# Antibody Fv edits against a bacterial VCBS repeat-containing protein

The target is a bacterial VCBS repeat-containing protein, possibly a single domain of it. Its site is a patch of strands flanked by loops.

Target sequence: MQLPAKDPAAFVPEGHALFEKVSGDLNKDGLQDLVLIIKGTDSSKIINHEYRGRLDRNRRGLLVLFNKNDGYETAAKNYECFSSENEEGGVYYAPELSVEVKNSNLIIHYGHGRYGYWSYTLKYKDADFELIGYDATSSTGPVINSETSINFLTRKMQVKKNTNENAESGGEVFKETWKTISIKALIKLSDIKDFDELDMHSW

Starting Fv: VH: EVQLVESGGGLVQPGGSLRLSCAASGFTFRDYAMSWVRQAPGKGLEWVSLINYFSGSTYYADSVKGRFTISRDNSKNTLYLQMNSLRAEDTAVYYCARALAPFYIDSFGVWGQGTLVTVSS VL: DIQMTQSPSSLSASVGDRVTITCQASQDIDNILNWYQQKPGKAPKLLIYDADHLLTGVPSRFSGSGSGTDFTFTISSLQPEDIATYYCQQGYSLPRTFGQGTKVEIK

A model of the two together, with the target as the first chain:
Amino acid sequence: MQLPAKDPAAFVPEGHALFEKVSGDLNKDGLQDLVLIIKGTDSSKIINHEYRGRLDRNRRGLLVLFNKNDGYETAAKNYECFSSENEEGGVYYAPELSVEVKNSNLIIHYGHGRYGYWSYTLKYKDADFELIGYDATSSTGPVINSETSINFLTRKMQVKKNTNENAESGGEVFKETWKTISIKALIKLSDIKDFDELDMHSW
Amino acid sequence: EVQLVESGGGLVQPGGSLRLSCAASGFTFRDYAMSWVRQAPGKGLEWVSLINYFSGSTYYADSVKGRFTISRDNSKNTLYLQMNSLRAEDTAVYYCARALAPFYIDSFGVWGQGTLVTVSS
Amino acid sequence: DIQMTQSPSSLSASVGDRVTITCQASQDIDNILNWYQQKPGKAPKLLIYDADHLLTGVPSRFSGSGSGTDFTFTISSLQPEDIATYYCQQGYSLPRTFGQGTKVEIK
């Protein structure tokens, strides 16, 4: 009988199903680790919309599994931190969730097309993942209005505002400002109840 | 220079399969949403599928849902369309299209020259 | 799905004439409407996004207007090189949908 710890799918908790799988080396040990994006399976969250059809409103979350050569070990979990695929917004579609591993960092990215996009950069430390960066872009169609970048390690916040009111995409002219932010401790992945409600104004 | 080059078109029988590729160069491929748009002979344009930037979500026209699979390989700057259970009405020139701007999905800013798929007995 | 209805389906005009093409959406799409030019045997080319924003390099004789459901594309002085089929496309929702196209010819 094979133990569940060796099969990544066995780590998915009851009441959830695997939604997406992303790989990368998150703890710099040279082995490919896994980030499992999971989705709730509550049938009461599946609705029938008159024009949009069948919509699954189950929330999503994640599991991080470290590769130990003979199986996987849970490194972090947060089962409900992401919105559903079909949340309502002020526009026809909800922001699009994308997750990747880059330079041993966990990148949580939300794209809202013509309105902008934002991302959270998390790094493994002390048996959890810490929020070390935030990047946000405000857009009107293909043209950037402003960009915000926060480095939580250096406690610096940069804002670039487009001053060229006639810019096309790529023709923006940015005026840059800087601010030192005040923080007591880095935010931990396990403590984030909802990425959509994470307050970037508390700094 | 931004370029998109499609390949993999050809003649195939109904019920058959074909895999289209689109080689991209001259831009940061992973930052752009990519689409397939087709045009049947003598007809207008029809959007087929979109894959969002990074390793993002996929979307399909109802006419191809369940039969076609869009995918991307960001390490090879290549977009794919796997077409299964092909029908005569899938006969078209298939264009690879890139969004106008990074992280933007409203319009088709750059187009390849297209590859012809003919589904015929 | 949002249906896009173009009018006319074809037209023939003389060099120098003003040409107008209309596009109607089956629902309010704000100003998220694109116009494409497709010359015979070529891939489509984006000319206008967000109803009235010309891309760099597009001649100023091309223009667009409208919002909501009713949109207009205009060539102020038709040139021989403007022989093409023109398409509108809504970018408001998925699936992305195109108008049926308008074939423009020179008399």

Numbering runs sequentially along each chain, and antibody residues are marked VH or VL. All structures and outcomes here come from computation, and none has been measured.

The target's strands present Glu96, Ser98, Glu100, His109 and Tyr117, and its loops present Tyr92, Tyr93, Arg114, Gly141, Pro142 and Glu168. Each mutant is compared with the reference, the best design so far, which is initially the starting Fv.

## CDR-H3 and the surrounding contacts

VH Y53H/F103V with VL L54F is predicted to be severely damaging. In the reference, VH Tyr53 rests on target His109 and VH Phe103 on target Tyr117, while VL Leu54 only grazes target Glu168. The mutant yields no reliable pose. Shrinking both aromatic side chains may remove needed surface, but the edits cannot be separated.

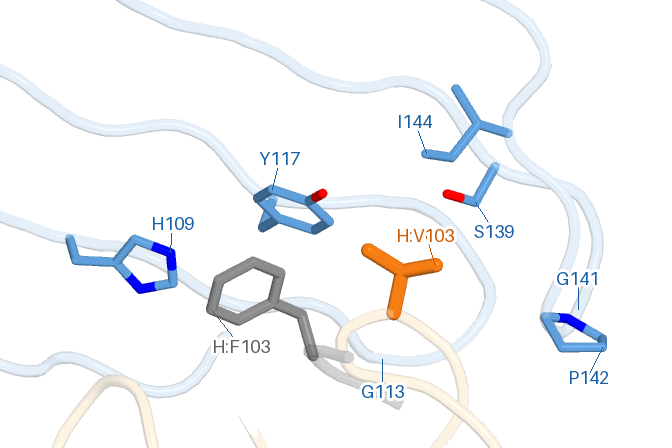
VH F103V laid onto the reference pose near target His109, Tyr117 and Pro142, with the old side chain gray, the new one orange and target residues blue. The close-ups each come from a single predicted structure, whose polar contacts are dashed; a bond that most other predictions lack is treated as absent in the text.

VH Y104E with VL L55I gives a large predicted loss, again without a trustworthy pose. VH Tyr104 lies against target Arg114, Gly141 and Pro142, whereas VL Leu55 is peripheral. Glutamate could in principle pair with the arginine, but probably cannot replace a ring covering glycine and proline.

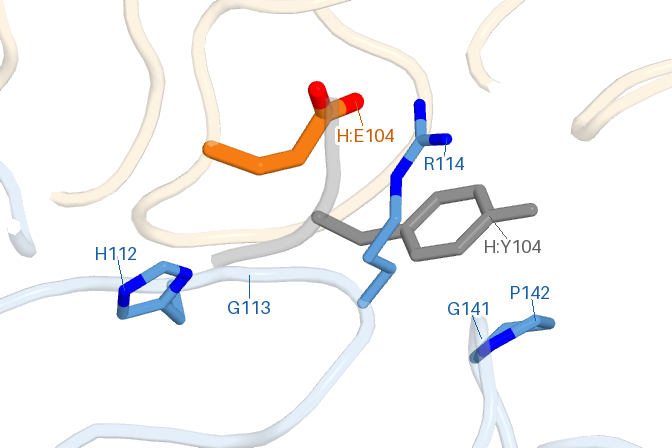
VH Y104E beside target Arg114, Gly141 and Pro142.

VH S57Y with VL Y49K/S93K is computed to be highly unfavorable. VH Ser57 hydrogen-bonds to target Glu96, framework residue VL Tyr49 covers target Pro142, and VL Ser93 touches target Tyr92. With no dependable model of the mutant, crowding at Glu96 and a lost ring at Pro142 are only possible causes.

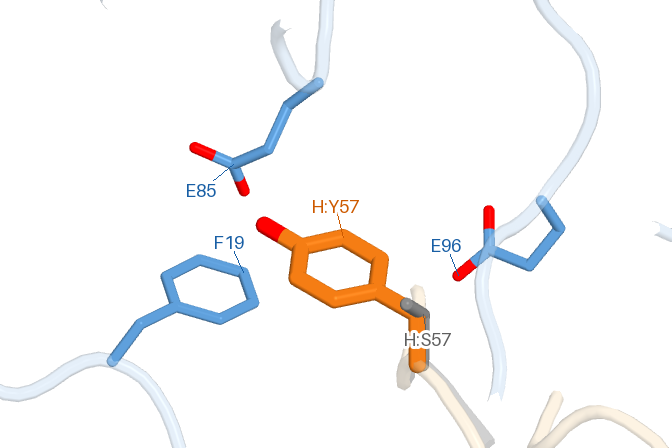
VH S57Y laid onto the reference pose near target Glu85 and Glu96.

VH F103W with VL D50Y is predicted to be neutral, so the reference stands. VH Trp103 keeps the contact with target Tyr117, spreads onto Gly113, Ser139, Pro142 and Ile144, and hydrogen-bonds to Ser139 and the Gly141 backbone. VL Tyr50 trades a salt bridge with target Arg114 for contact with Thr140 and Gly141, including a backbone hydrogen bond. The pose shifts, bringing VH Phe54 and Ser55 to target Glu96 but breaking the salt bridge from VH Arg30 to target Glu100. New contacts and lost charge pairs appear to cancel.

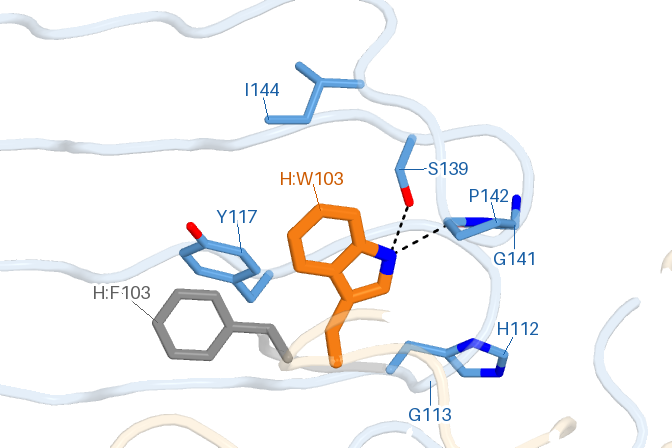
VH F103W among target Tyr117, Ser139, Gly141 and Ile144.

VH F103Y/Y104W is predicted to weaken binding sharply. It enlarges adjacent CDR-H3 rings that sit on target Tyr117 and on the Arg114 and Pro142 surface. No reliable pose emerges, so the two may be too bulky together, though the contacts cannot confirm it.

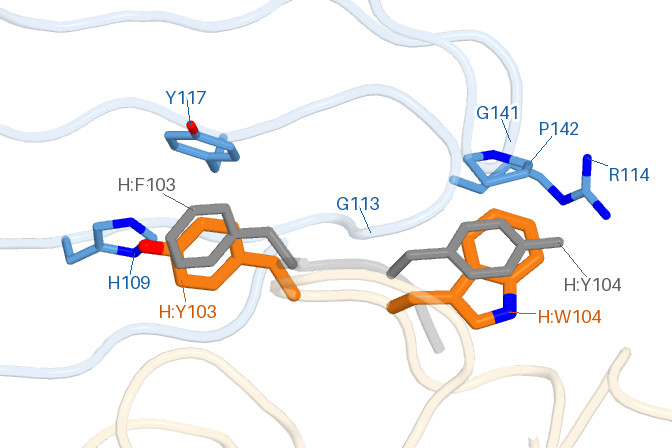
VH F103Y/Y104W near target Arg114, Tyr117 and Pro142.

## The acidic strand and Arg114

VH R30H/Y53D brings a large predicted loss and no credible pose. In CDR-H1, Arg30 pairs with target Glu100, although it also lies near the like-charged Lys102. Histidine is shorter and mostly uncharged, while VH Asp53 replaces the ring on target His109 with a negative charge near an acidic strand. Either could contribute.

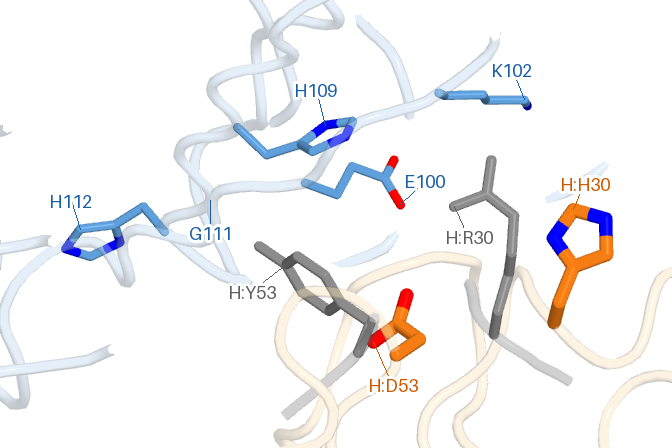
VH R30H/Y53D near target Glu100, Lys102 and His109.

VH F54R/D106E is a predicted gain and becomes the reference. In CDR-H2, Arg54 preserves the phenylalanine's contacts with target Ser98 and His109 and adds a salt bridge to Glu100. In CDR-H3, the longer Glu106 retains the salt bridge to target Arg114 and now lies against that residue as well. Both seem to combine charge pairing with packing, though their shares are unknown.

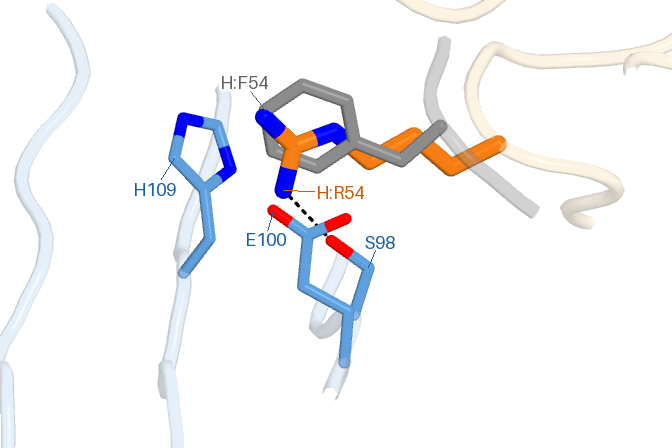
VH F54R beside target Ser98, Glu100 and His109.

VH R30H with VL I32Y/L54N is computed to be unfavorable. VL Tyr32 keeps the isoleucine's contact with target Arg114, reaches Val91 and hydrogen-bonds to Tyr115, while VL position 54 stays marginal. VH His30, however, loses the salt bridge to target Glu100 and finds no stable partner, which may outweigh those additions.

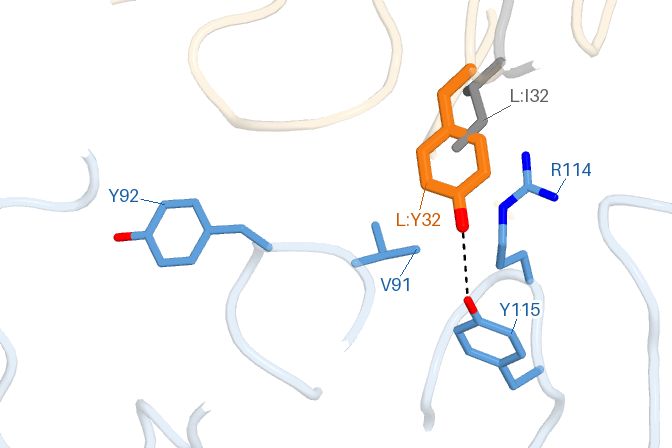
VL I32Y among target Val91, Arg114 and Tyr115.

VH S57A/Y104W is predicted to be deleterious. VH Trp104 meets the same target residues as the tyrosine, so its extra bulk reaches nothing new. VH Ala57 loses the hydrogen bond to target Glu96 and hardly contacts it. That lost bond is a plausible cause, but a poorer tryptophan fit is also possible.

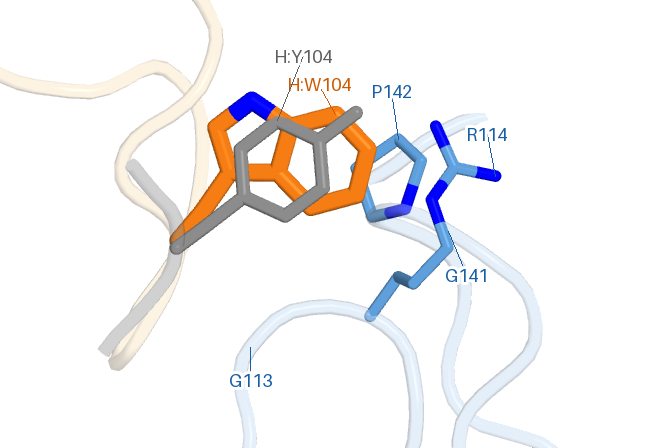
VH Y104W against target Arg114, Gly141 and Pro142.

## The VL loops and their VH neighbors

VL T56K/L94I is predicted to strengthen binding, and both edits are carried forward. In CDR-L2, Lys56 gives up the threonine's hydrogen bonding to target Glu168 without forming a lasting contact. In CDR-L3, Ile94 rests on target Tyr93 as leucine did. VH Arg30 also no longer sits close to target Lys102, which may ease repulsion, but the contacts at the edited positions do not explain the result.

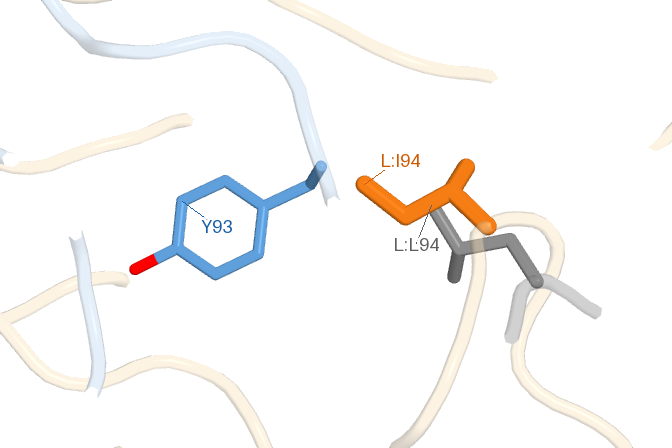
VL L94I beside target Tyr93.

VH N52K with VL D50R is predicted to be strongly deleterious. VH Lys52 turns a hydrogen bond with target Glu96 into a salt bridge. VL Arg50 touches target Gly141 but replaces the salt bridge to Arg114 with a like-charge encounter, even as VL Tyr92 gains a backbone hydrogen bond to that arginine. Since tyrosine at VL position 50 was tolerated in another combination, repulsion is a likelier cause than the missing bridge alone.

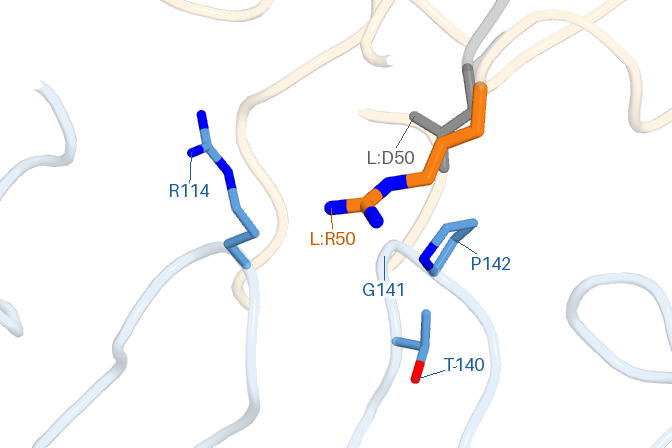
VL D50R near target Arg114 and Gly141.

A large predicted loss follows VH R54F/I105V with VL I94T. VH Phe54 still touches target Glu100 and His109 but cannot form a salt bridge. The smaller VH Val105 and VL Thr94 both lose their hold on target Tyr93. Elsewhere, VH Tyr53 leaves target Glu96 and VH Arg30 returns toward Lys102. New contacts from VH Glu106 and VL Ile32 to target Tyr92 apparently do not compensate.

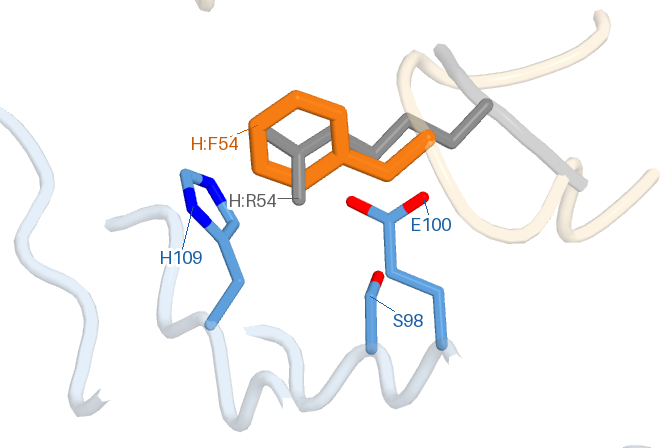
VH R54F beside target Ser98, Glu100 and His109.

VH I105M with VL K56T/R96Y is predicted to be beneficial and becomes the reference. VH Met105 keeps the contact with target Tyr93, VL Tyr96 only brushes that ring as arginine did, and the restored VL Thr56 does not regain Glu168. Flexible methionine may fit the ring better, or removing a charge nearby may help. The largely unchanged contacts do not settle it.

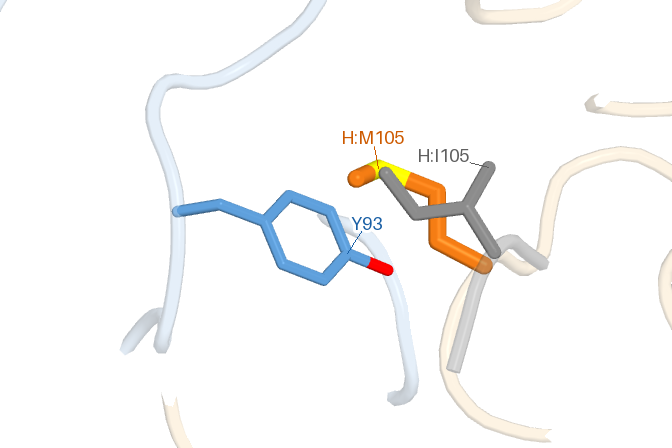
VH I105M against target Tyr93.

## The rings on His109 and Pro142

VH Y53Q with VL N31D/S93N is computed to be very unfavorable, and no convincing pose results. VL Asn31 and Ser93 make little or no contact in the reference, whereas VH Tyr53 lies against target Glu96 and His109 and hydrogen-bonds to the histidine. Losing this ring is the likeliest cause, consistent with the histidine and aspartate mutants, although none changes it alone.

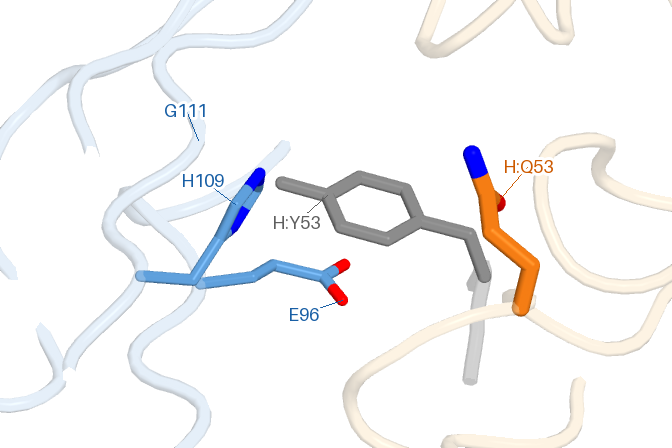
VH Y53Q near target Glu96, His109 and Gly111.

VH F103Y with VL Y49W is predicted to be tolerated, with no clear change, and is not carried forward. VH Tyr103 meets target His109 and Tyr117 just as phenylalanine does, and VL Trp49 extends from target Pro142 onto Val143. Tyrosine can therefore fit at VH position 103, suggesting that the earlier F103Y/Y104W result arose from the tryptophan or the pairing.

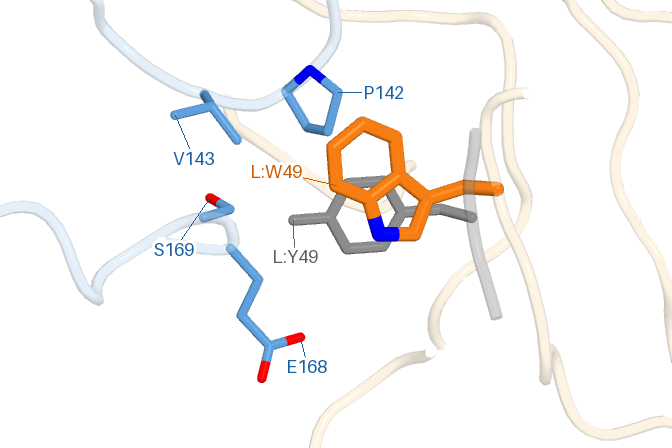
VL Y49W beside target Pro142 and Val143.

## The interface as a whole

The best design carries VH F54R/I105M/D106E and VL L94I/R96Y, a large predicted gain over the start, and its interface is modelled with confidence.

Final Fv: VH: EVQLVESGGGLVQPGGSLRLSCAASGFTFRDYAMSWVRQAPGKGLEWVSLINYRSGSTYYADSVKGRFTISRDNSKNTLYLQMNSLRAEDTAVYYCARALAPFYMESFGVWGQGTLVTVSS VL: DIQMTQSPSSLSASVGDRVTITCQASQDIDNILNWYQQKPGKAPKLLIYDADHLLTGVPSRFSGSGSGTDFTFTISSLQPEDIATYYCQQGYSIPYTFGQGTKVEIK

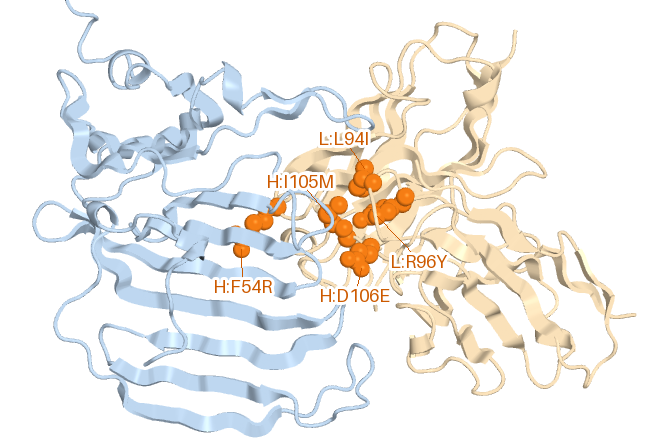
The final complex, with the target pale blue, the Fv pale orange and side chains that differ from the start as orange spheres.

Because every mutant combines edits, preferences at single positions remain inferences. The predictions favor matched charges: arginines at VH 30 and 54 facing target Glu100, and acidic residues at VH 106 and VL 50 facing target Arg114. Target Glu96 suits the small hydrogen-bonding VH Asn52 and Ser57.

They also favor tyrosine at VH 53 on target His109, an aromatic ring at VH 103 on Tyr117, and tyrosine at VH 104 across Arg114, Gly141 and Pro142. Target Pro142 is further covered by VH Leu100, VH Ala101 and a ring at VL 49. Target Tyr93 suits a sizeable hydrophobic side chain at VH 105, with isoleucine at VL 94, while contact with Glu168 appears dispensable.

The predictions argue against a positive charge facing Arg114, removing the rings at VH 53, 103 or 104, enlarging VH 104, and shrinking the side chains around Tyr93. Extra contact is not expected to help when it comes at the cost of the salt bridges.